The binder covers a varied stretch of its target, a clan AA aspartic protease from Methylococcales: a helix with exposed hydrophobic side chains, strands bearing charged and aromatic residues, and the loops beside them. The binder itself is a 65-residue miniprotein with three helices and a tail.

Target sequence: MKFKRTRLNQYLVLCLLMFNHNCLADEVALIDRNGVYMTPITLNDSIVVTGILDTGASEMFIPFNVIASLIQTGAITTKDILTEGVYTLADGTTKSRERVNIAKIMIGNTTFNNISAIVGANNSNVLIGQSLLKNINYSIDNKKKLLITSMTDEILSTN

Starting binder sequence: MSNYTLLRLPLLDVIDAHLENGGSKSVDELVDIYDAILKKYIPGWTPEGDAEDDEAIRSAKRINQ

The predicted pose of the binder on its target:
């Protein structure tokens, strides 16, 4: 009896080593609308919105109406409002924008915690920008329309 | 502080108060009222201009850490 439990523990350890050594990449289906890639994201387990994948955006953008909806559901409060951002534009002028903390964002099977976002214009697009994307290794498969995310490249780069 | 930022903070507080008092307005109704207030009281403000400002900020880096 204990001999067989020892074999089971051996297989469990091997499974844990395989998961630690080489996790499968998460593959997120992208909707291609005339070269604009989009995917559903879940904000604070409360609201699902369609975000535009925007690697050129310096931060996440969440439009004001979506922020208002998150407050209505109780998913965020005014305590989640961050210090406003100040930005120098290409013409040398400055603009300010409110920023919020989103405690949890899910994309596919990947969870992102405590992501800052700029509060965008009302009814504008949700942009999946670098405040989220800088936290992972990712690639885009244009043939399959996939966003591929992984932690494997981070492990390899430390070696 | 921009006028845009000052007006958005009051709407966030209005949403919280509306919900605390059992109010029945939808988020869409509240947001439409907000846009009407901005258009009426902020000279030169338009929804299109607000979106243009977002585009100008889109790739800019924040200078106040």
């Amino acid at each position: 009896m204990k001999f067989k439990r020892t074999r089971l523990n051996q297989y469990l350890v091997l499974c844990l080593l395989m998961f630690n050594h080489n996790c499968l990449a998460d593959e997120v289906a992208l909707i291609d609308r005339n070269g604009v890639y989009m995917t559903p994201i879940t904000l604070n387990d409360s609201i699902v919105v369609t975000g535009i994948l925007d690697t050129g955006a310096s931060e996440m953008f969440i439009p004001f109406n979506v922020i208002a909806s998150l407050i209505q559901t109780g998913a965020i409060t005014t305590k989640d409002i961050l210090t406003e951002g100040v930005y120098t534009l290409a013409d040398g002028t400055t603009k300010s924008r409110e920023r919020v903390n989103i405690a949890k964002i899910m994309i596919g099977n990947t969870t992102f915690n405590n992501i800052s976002a700029i509060v965008g214009a009302n009814n504008s697009n949700v942009l999946i920008g670098q405040s989220l994307l800088k936290n992972i290794n990712y690639s885009i498969d244009n043939k399959k329309k996939l966003l591929i995310t992984s932690m494997t490249d981070e492990i390899l780069s430390t070696n | 502080m921009s006028n845009y930022t000052l007006l958005r903070l009051p709407l966030l507080d209005v949403i919280d108060a509306h919900l605390e008092n059992g109010g029945s307005k939808s988020v869409d109704e509240l947001v439409d009222i907000y846009d009407a207030i901005l258009k009426k009281y902020i000279p030169g403000w338009t929804p299109e201009g607000d979106a243009e400002d977002d585009e100008a900020i889109r790739s800019a880096k924040r200078i106040n850490q």

Every structure and effect on binding here is a computed estimate, presumably sensible but never measured. Each trial alters the current lead, the best design so far.

What happens when D54E, R62K and I63L are made together? They are predicted to destabilize the complex severely, leaving no reliable binding pose. In the starting design, binder D54 lies against target F61, forms a salt bridge with R97 and hydrogen-bonds to the A121 backbone. Binder R62 pairs with target E59, and binder I63 shares a backbone hydrogen bond with target V86. Each edit preserves charge, so shape or reach may be the problem. The starting design remains the current lead.

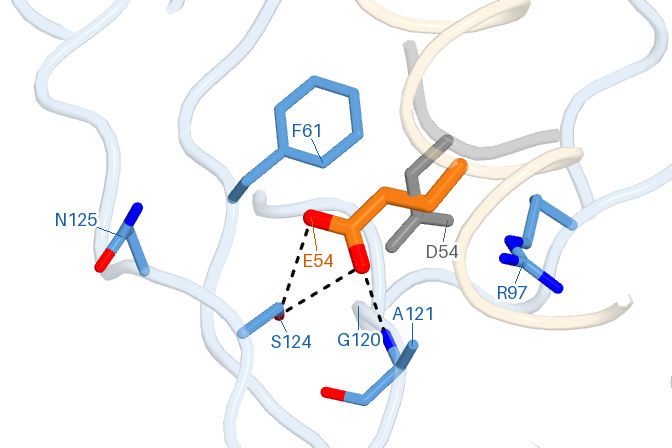
D54E, with the old side chain in gray, the new in orange, and target residues including F61, R97 and A121 in blue. The close-ups each come from a single predicted structure, whose polar contacts are dashed; a bond that most other predictions lack is treated as absent in the text.

How does the binder fare with V27I, D35N and A60L? It is a far poorer predicted binder and cannot be placed with confidence. Originally, binder V27 touches target A68 and Q72, binder D35 hydrogen-bonds to target N122, and binder A60 sits against target Y87. Leucine might crowd a space that suits alanine, though any of these edits could be responsible. None is kept.

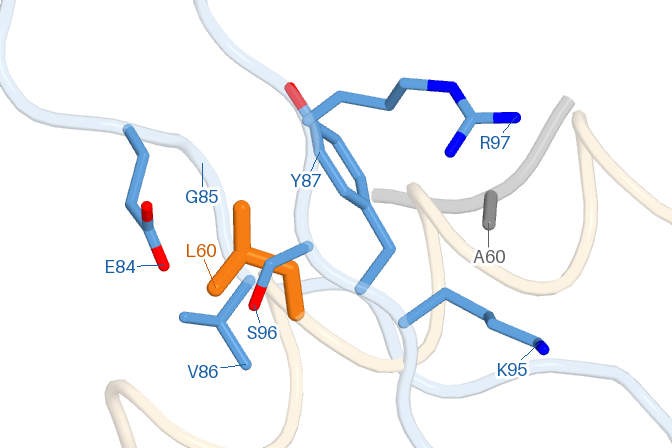
A60L, with the variant laid onto the earlier pose, near target V86, Y87 and R97.

What do D13E, V31L and K61R do? Predicted binding is about the same, and the current lead stays. On the binder's second helix, V31 touches target N65 and N122, whereas the longer leucine reaches F64, N65 and A68, apparently an even exchange. Binder positions 13 and 61 only graze the target before and after.

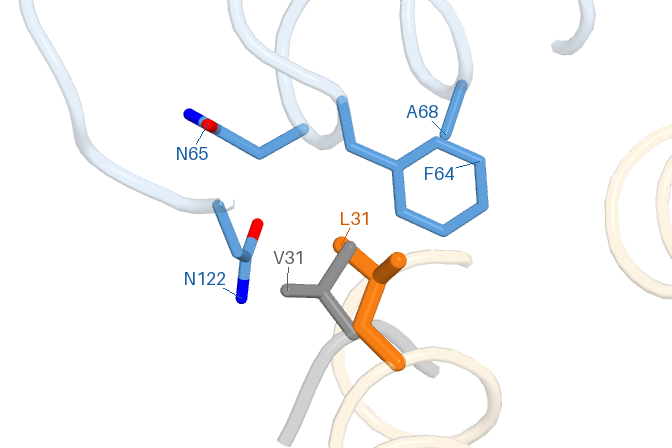
V31L among target F64, N65, A68 and N122.

Where do Y4Q, I63L and N64F take the design? The combination is computed to be highly unfavorable, with no dependable pose, and is dropped. Binder Y4 has no steady contact in the current lead, but the tail's N64 hydrogen-bonds to the backbone of target E84 and V86. A phenylalanine side chain cannot make those bonds, a plausible cause that this trial does not isolate.

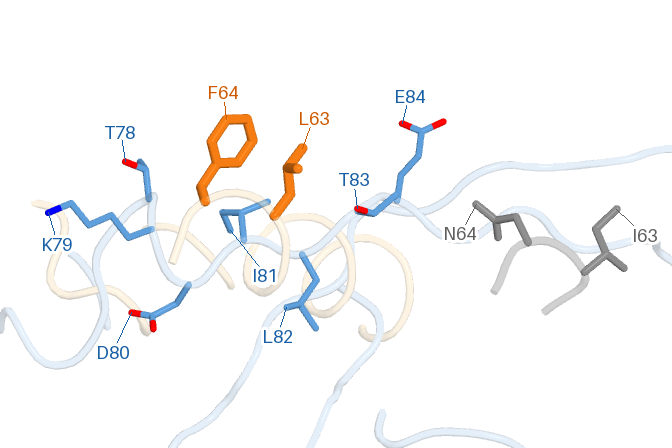
N64F and I63L, with the variant laid onto the earlier pose, beside target residues T78 through E84.

Do T5S and I63T change anything? Predicted stability hardly moves, so neither is adopted. Binder S5 gains a hydrogen bond to target E84. In the tail, T63 retains the backbone bond to target V86 and replaces isoleucine's packing with a hydrogen bond, while binder A60 loses touch with target Y87. The backbone may matter more than a hydrophobic side chain at position 63.

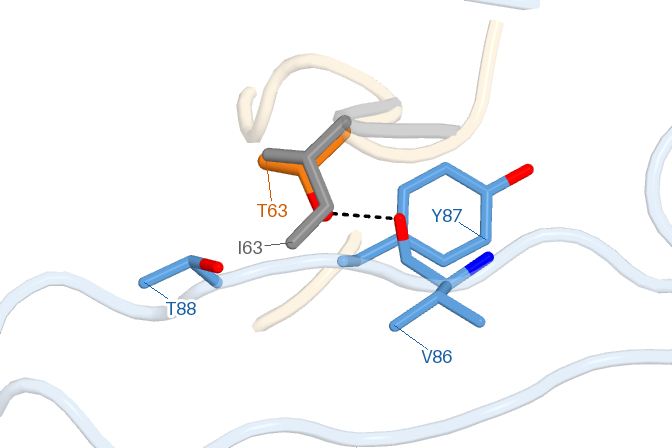
I63T beside target V86, Y87 and T88.

What follows from R8K, I15Y and Y34H? Together they are predicted to boost binding greatly. Binder R8 pairs with target E98 but lies near the like-charged R97; K8 makes no steady contact. On the same helix, Y15 keeps isoleucine's contact with target I71 and trades A68 for T77 and T78. On the second helix, H34 stays against target F64 and adds a hydrogen bond to E98.

The first helix also changes partners elsewhere: binder Y4, P10 and L11 reach target S96, E98 and I81 respectively, while binder L12 leaves target F64 and I71. Reduced repulsion, a broader side chain and the new bond could all contribute. All three edits enter the current lead.

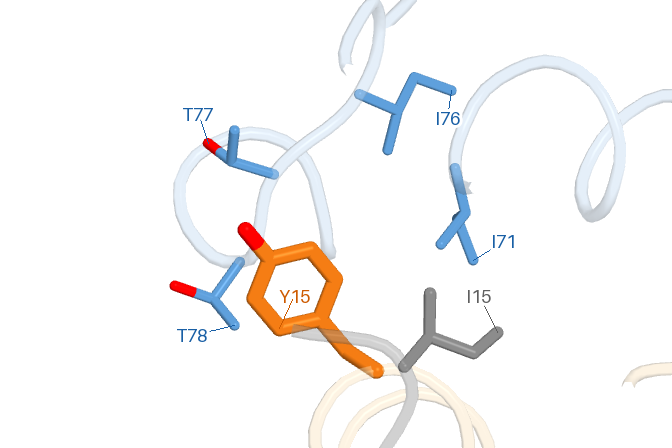
I15Y near target I71, T77 and T78, with the old binder laid onto the new pose.

How do H18I, D53E and R62V compare? They are predicted to diminish binding and are set aside. Binder H18 rests against target I71 and Q72, but isoleucine only brushes I71. Binder E53 shifts its salt bridge from target K95 to R97. In the tail, V62 keeps target Y87 but gives up G85, R99 and the salt bridge with E59. The smaller side chains at 18 and 62 may cover too little surface.

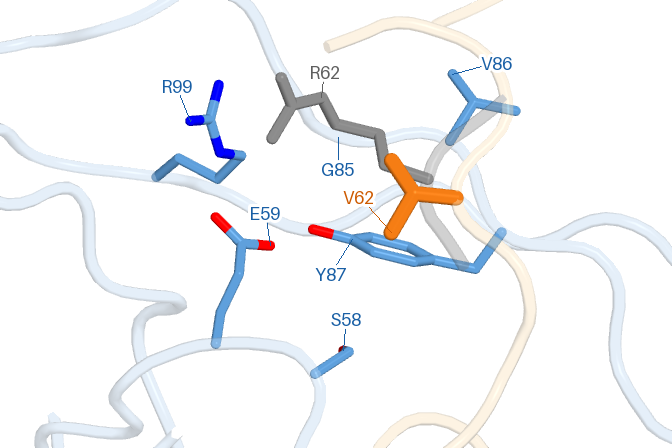
R62V with target E59, G85, Y87 and R99.

What about H34I, R58D and R62Y? This set is computed to be very unfavorable, yields no trustworthy pose and is discarded. In the current lead, binder R58 forms a salt bridge with the target's D54, so aspartate would put negative charge near negative charge. The other edits remove the groups that bond binder H34 to target E98 and binder R62 to target E59. Any of these changes could be costly.

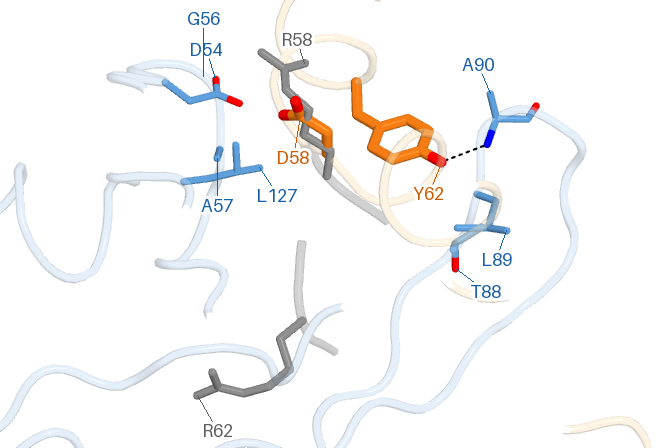
R58D and R62Y, shown with target residues including D54, A57, L89 and L127.

How does the complex respond to V14Q, S26A and V27I? The edits are predicted to destabilize it markedly and are not kept. Binder V14 lies against target F64, a hydrophobic contact that polar glutamine fails to hold. Binder V27 meets target N65, A68 and S69, while isoleucine retains only S69, perhaps because it fits less neatly between the helices. Binder position 26 merely skims target Q72 either way.

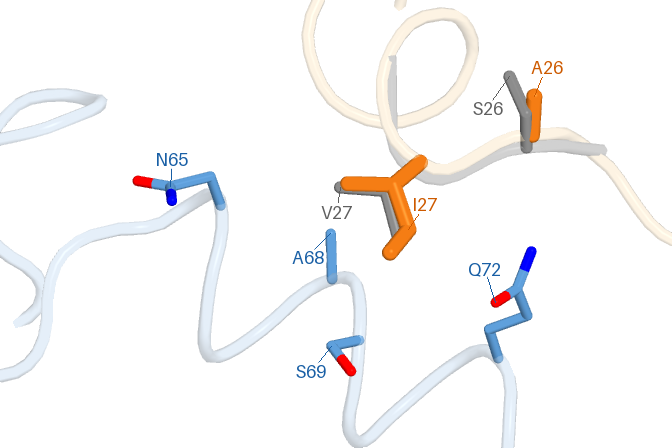
V27I and S26A beside target N65, A68, S69 and Q72.

What comes of P10E and A56E? The result is a better predicted binder, and it becomes the current lead. Binder E10 gives up proline's contact with target E98, and binder E56 touches target L89 just as alanine does, so their own contacts do not explain the gain. Elsewhere, binder Y4 gains target E84 and R97, and binder K8 reaches target I81, while binder L11 loses its hold. Replacing proline, which disrupts helical hydrogen bonding, may let the first helix settle differently.

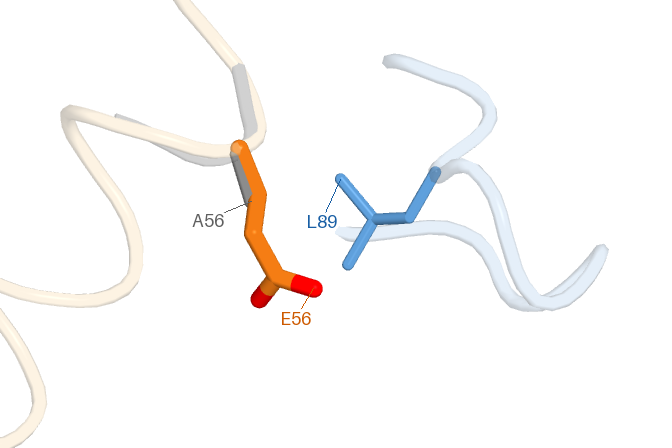
A56E next to target L89.

What is the effect of L12Y, D35Y and I63L? They are computed to be unfavorable, so the current lead stands. Binder Y12 touches target T78 and I81 as leucine does, and binder L63 keeps target V86 while adding Y87. Binder Y35 exchanges a hydrogen bond to target N122 for contact with F64, and binder Y15 loses target F64 and I81. The added bulk may displace useful contacts.

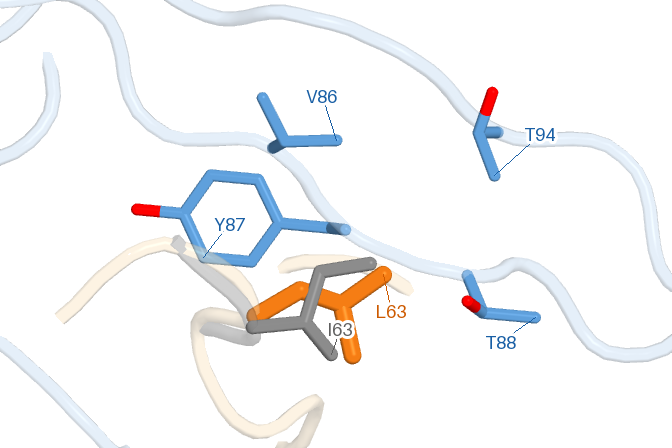
I63L with target V86, Y87, T88 and T94.

Do K8M and E56A shift the balance? Predicted binding is essentially unchanged, and both are left behind. Methionine only brushes target I81, where lysine rests more fully, and alanine still reaches target L89. Binder D16 adds contact with target T78. This hints that the earlier gain owes more to P10E than to A56E, although K8M clouds the comparison.

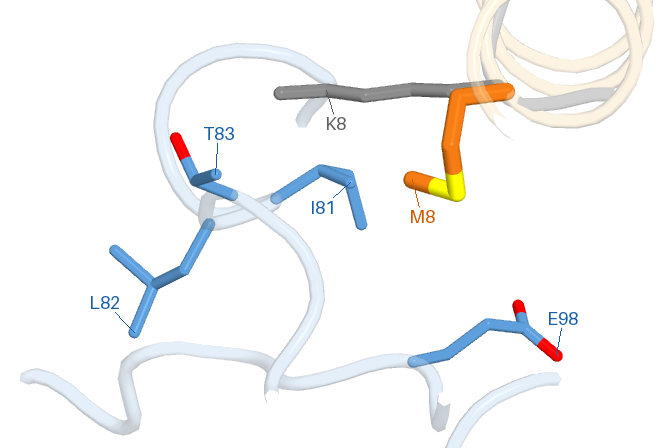
K8M near target I81, L82, T83 and E98.

How do Y4R, A51V and I63G turn out? They are computed to be roughly neutral and are not retained. Binder R4 gains a salt bridge with target E84 but loses tyrosine's contacts with R97 and E98. Binder position 51 remains at the fringe, near target A121. Glycine at 63 still bonds to the backbone of target V86, again suggesting that this position works mainly through its main chain.

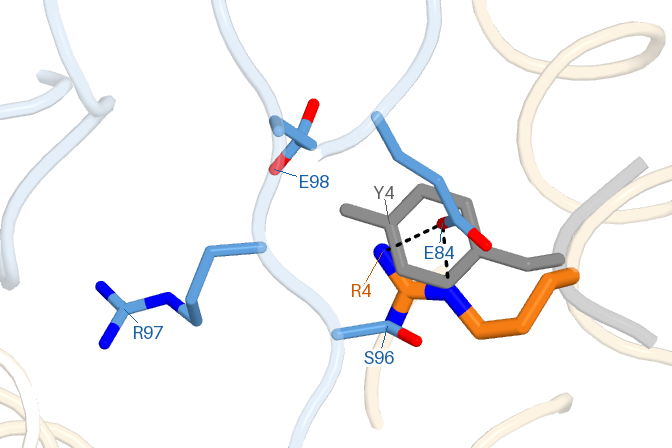
Y4R beside target E84, S96, R97 and E98.

What if the first helix takes D16N and L19Q? The complex is predicted to be about as stable as before, and the current lead is unchanged. Asparagine preserves the hydrogen bond to target T78, and glutamine preserves the contact with target T77. Neither the charge at 16 nor a hydrophobic tip at 19 seems essential.

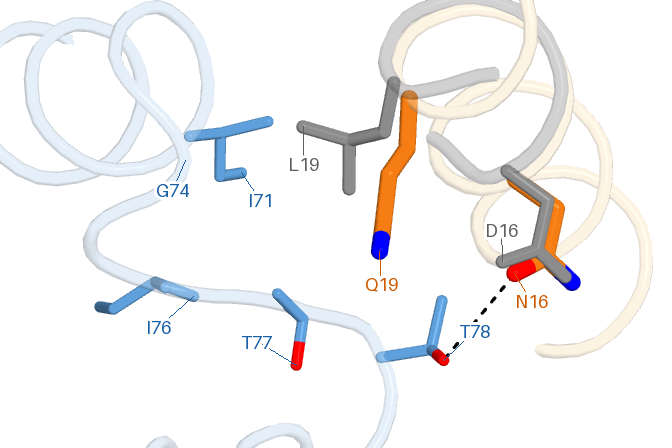
L19Q and D16N near target G74, I76, T77 and T78.

And if the second helix takes H34F and D35P? These are predicted to diminish binding sharply and are rejected. Phenylalanine still meets target F64 but cannot make histidine's hydrogen bond to E98. Proline loses aspartate's bond to target N122 and may also distort the helix. The trial cannot separate these effects.

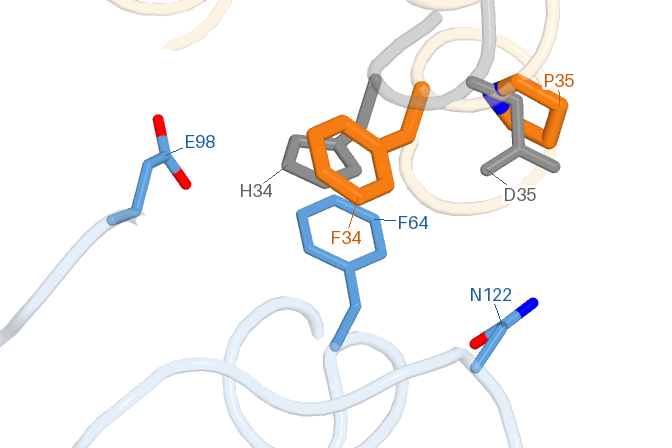
H34F and D35P with target F64, E98 and N122.

What do D50Q and R62Q bring? The variant is a comparable predicted binder and does not replace the current lead. Binder Q50 loses the salt bridge with target R97 but stays against A121. Binder Q62 loses the bridge with target E59 but still covers G85, Y87 and R99, and no longer puts positive charge near R99. Since valine covers less there, reach may count for more than charge at 62.

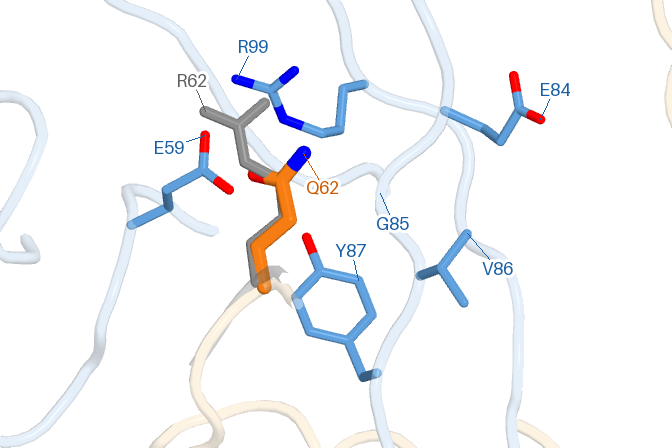
R62Q among target E59, G85, Y87 and R99.

How does the design do with Y15E, D53E and N64E? It becomes a much poorer predicted binder, and the edits are dropped. Binder E15 keeps target I71 but leaves the hydrophobic F64 and I81 for T77 and T78. Binder E64 loses asparagine's bonds to the backbone of target E84 and V86. Binder E53 pairs with both target K95 and R97, which apparently cannot offset the losses.

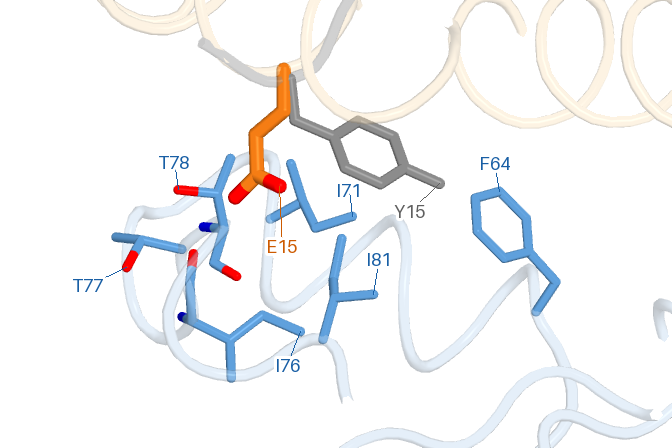
Y15E with target F64, I71, T78 and I81.

What do Y15L and A51I yield? Computed binding stays about level, so the current lead holds. Binder L15 retains target I71 and I81 and touches T78 in place of F64, while binder I51 scarcely reaches target A121. Nearby, binder K8 gains a hydrogen bond to the target as D16 and H18 lose theirs. Position 15 seems able to manage with a hydrophobic side chain that has no ring.

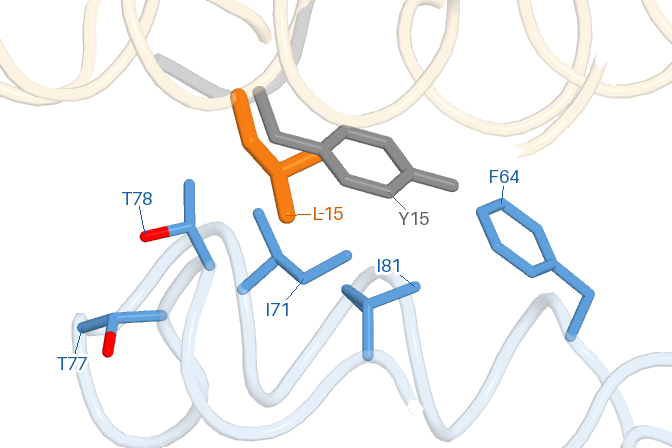
Y15L with target F64, I71, T78 and I81.

The best design overall carries R8K, P10E, I15Y, Y34H and A56E, and is a far better predicted binder than the start, with a confidently modelled interface.

Its sequence is: MSNYTLLKLELLDVYDAHLENGGSKSVDELVDIHDAILKKYIPGWTPEGDAEDDEEIRSAKRINQ

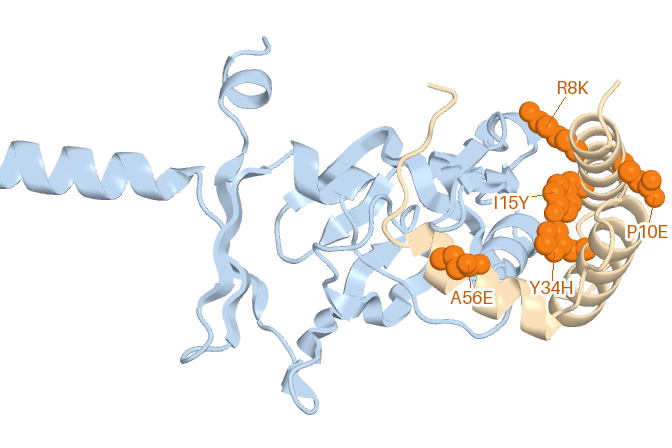
The whole final complex, with the target in pale blue, the binder in pale orange, and side chains that differ from the start as orange spheres.

Because the edits come in groups, the preferences of single positions remain inferences. Around target F64, I71 and I81, the predictions favor a sizeable hydrophobic residue at binder position 15, either tyrosine or leucine, on a first helix without proline at 10. They favor keeping binder H18 and the compact V27 against the target helix. Histidine suits position 34, where it both touches target F64 and bonds to E98, alongside binder D35, which bonds to target N122.

Along the third helix and tail, the predictions favor binder D53 and D54 facing target K95 and R97, and binder R58 facing target D54. They also favor a small residue at 60, arginine or glutamine at 62, and asparagine at 64, which joins the backbone of 63 in holding the target strand at V86. Binder positions 13, 51 and 61 appear tolerant. The changes to avoid are those seen in poorer predicted binders: acidic residues at 15, 58 or 64, side chains that cannot hydrogen-bond at 34 or 64, proline or tyrosine at 35, and extra bulk at 27, 54 or 60.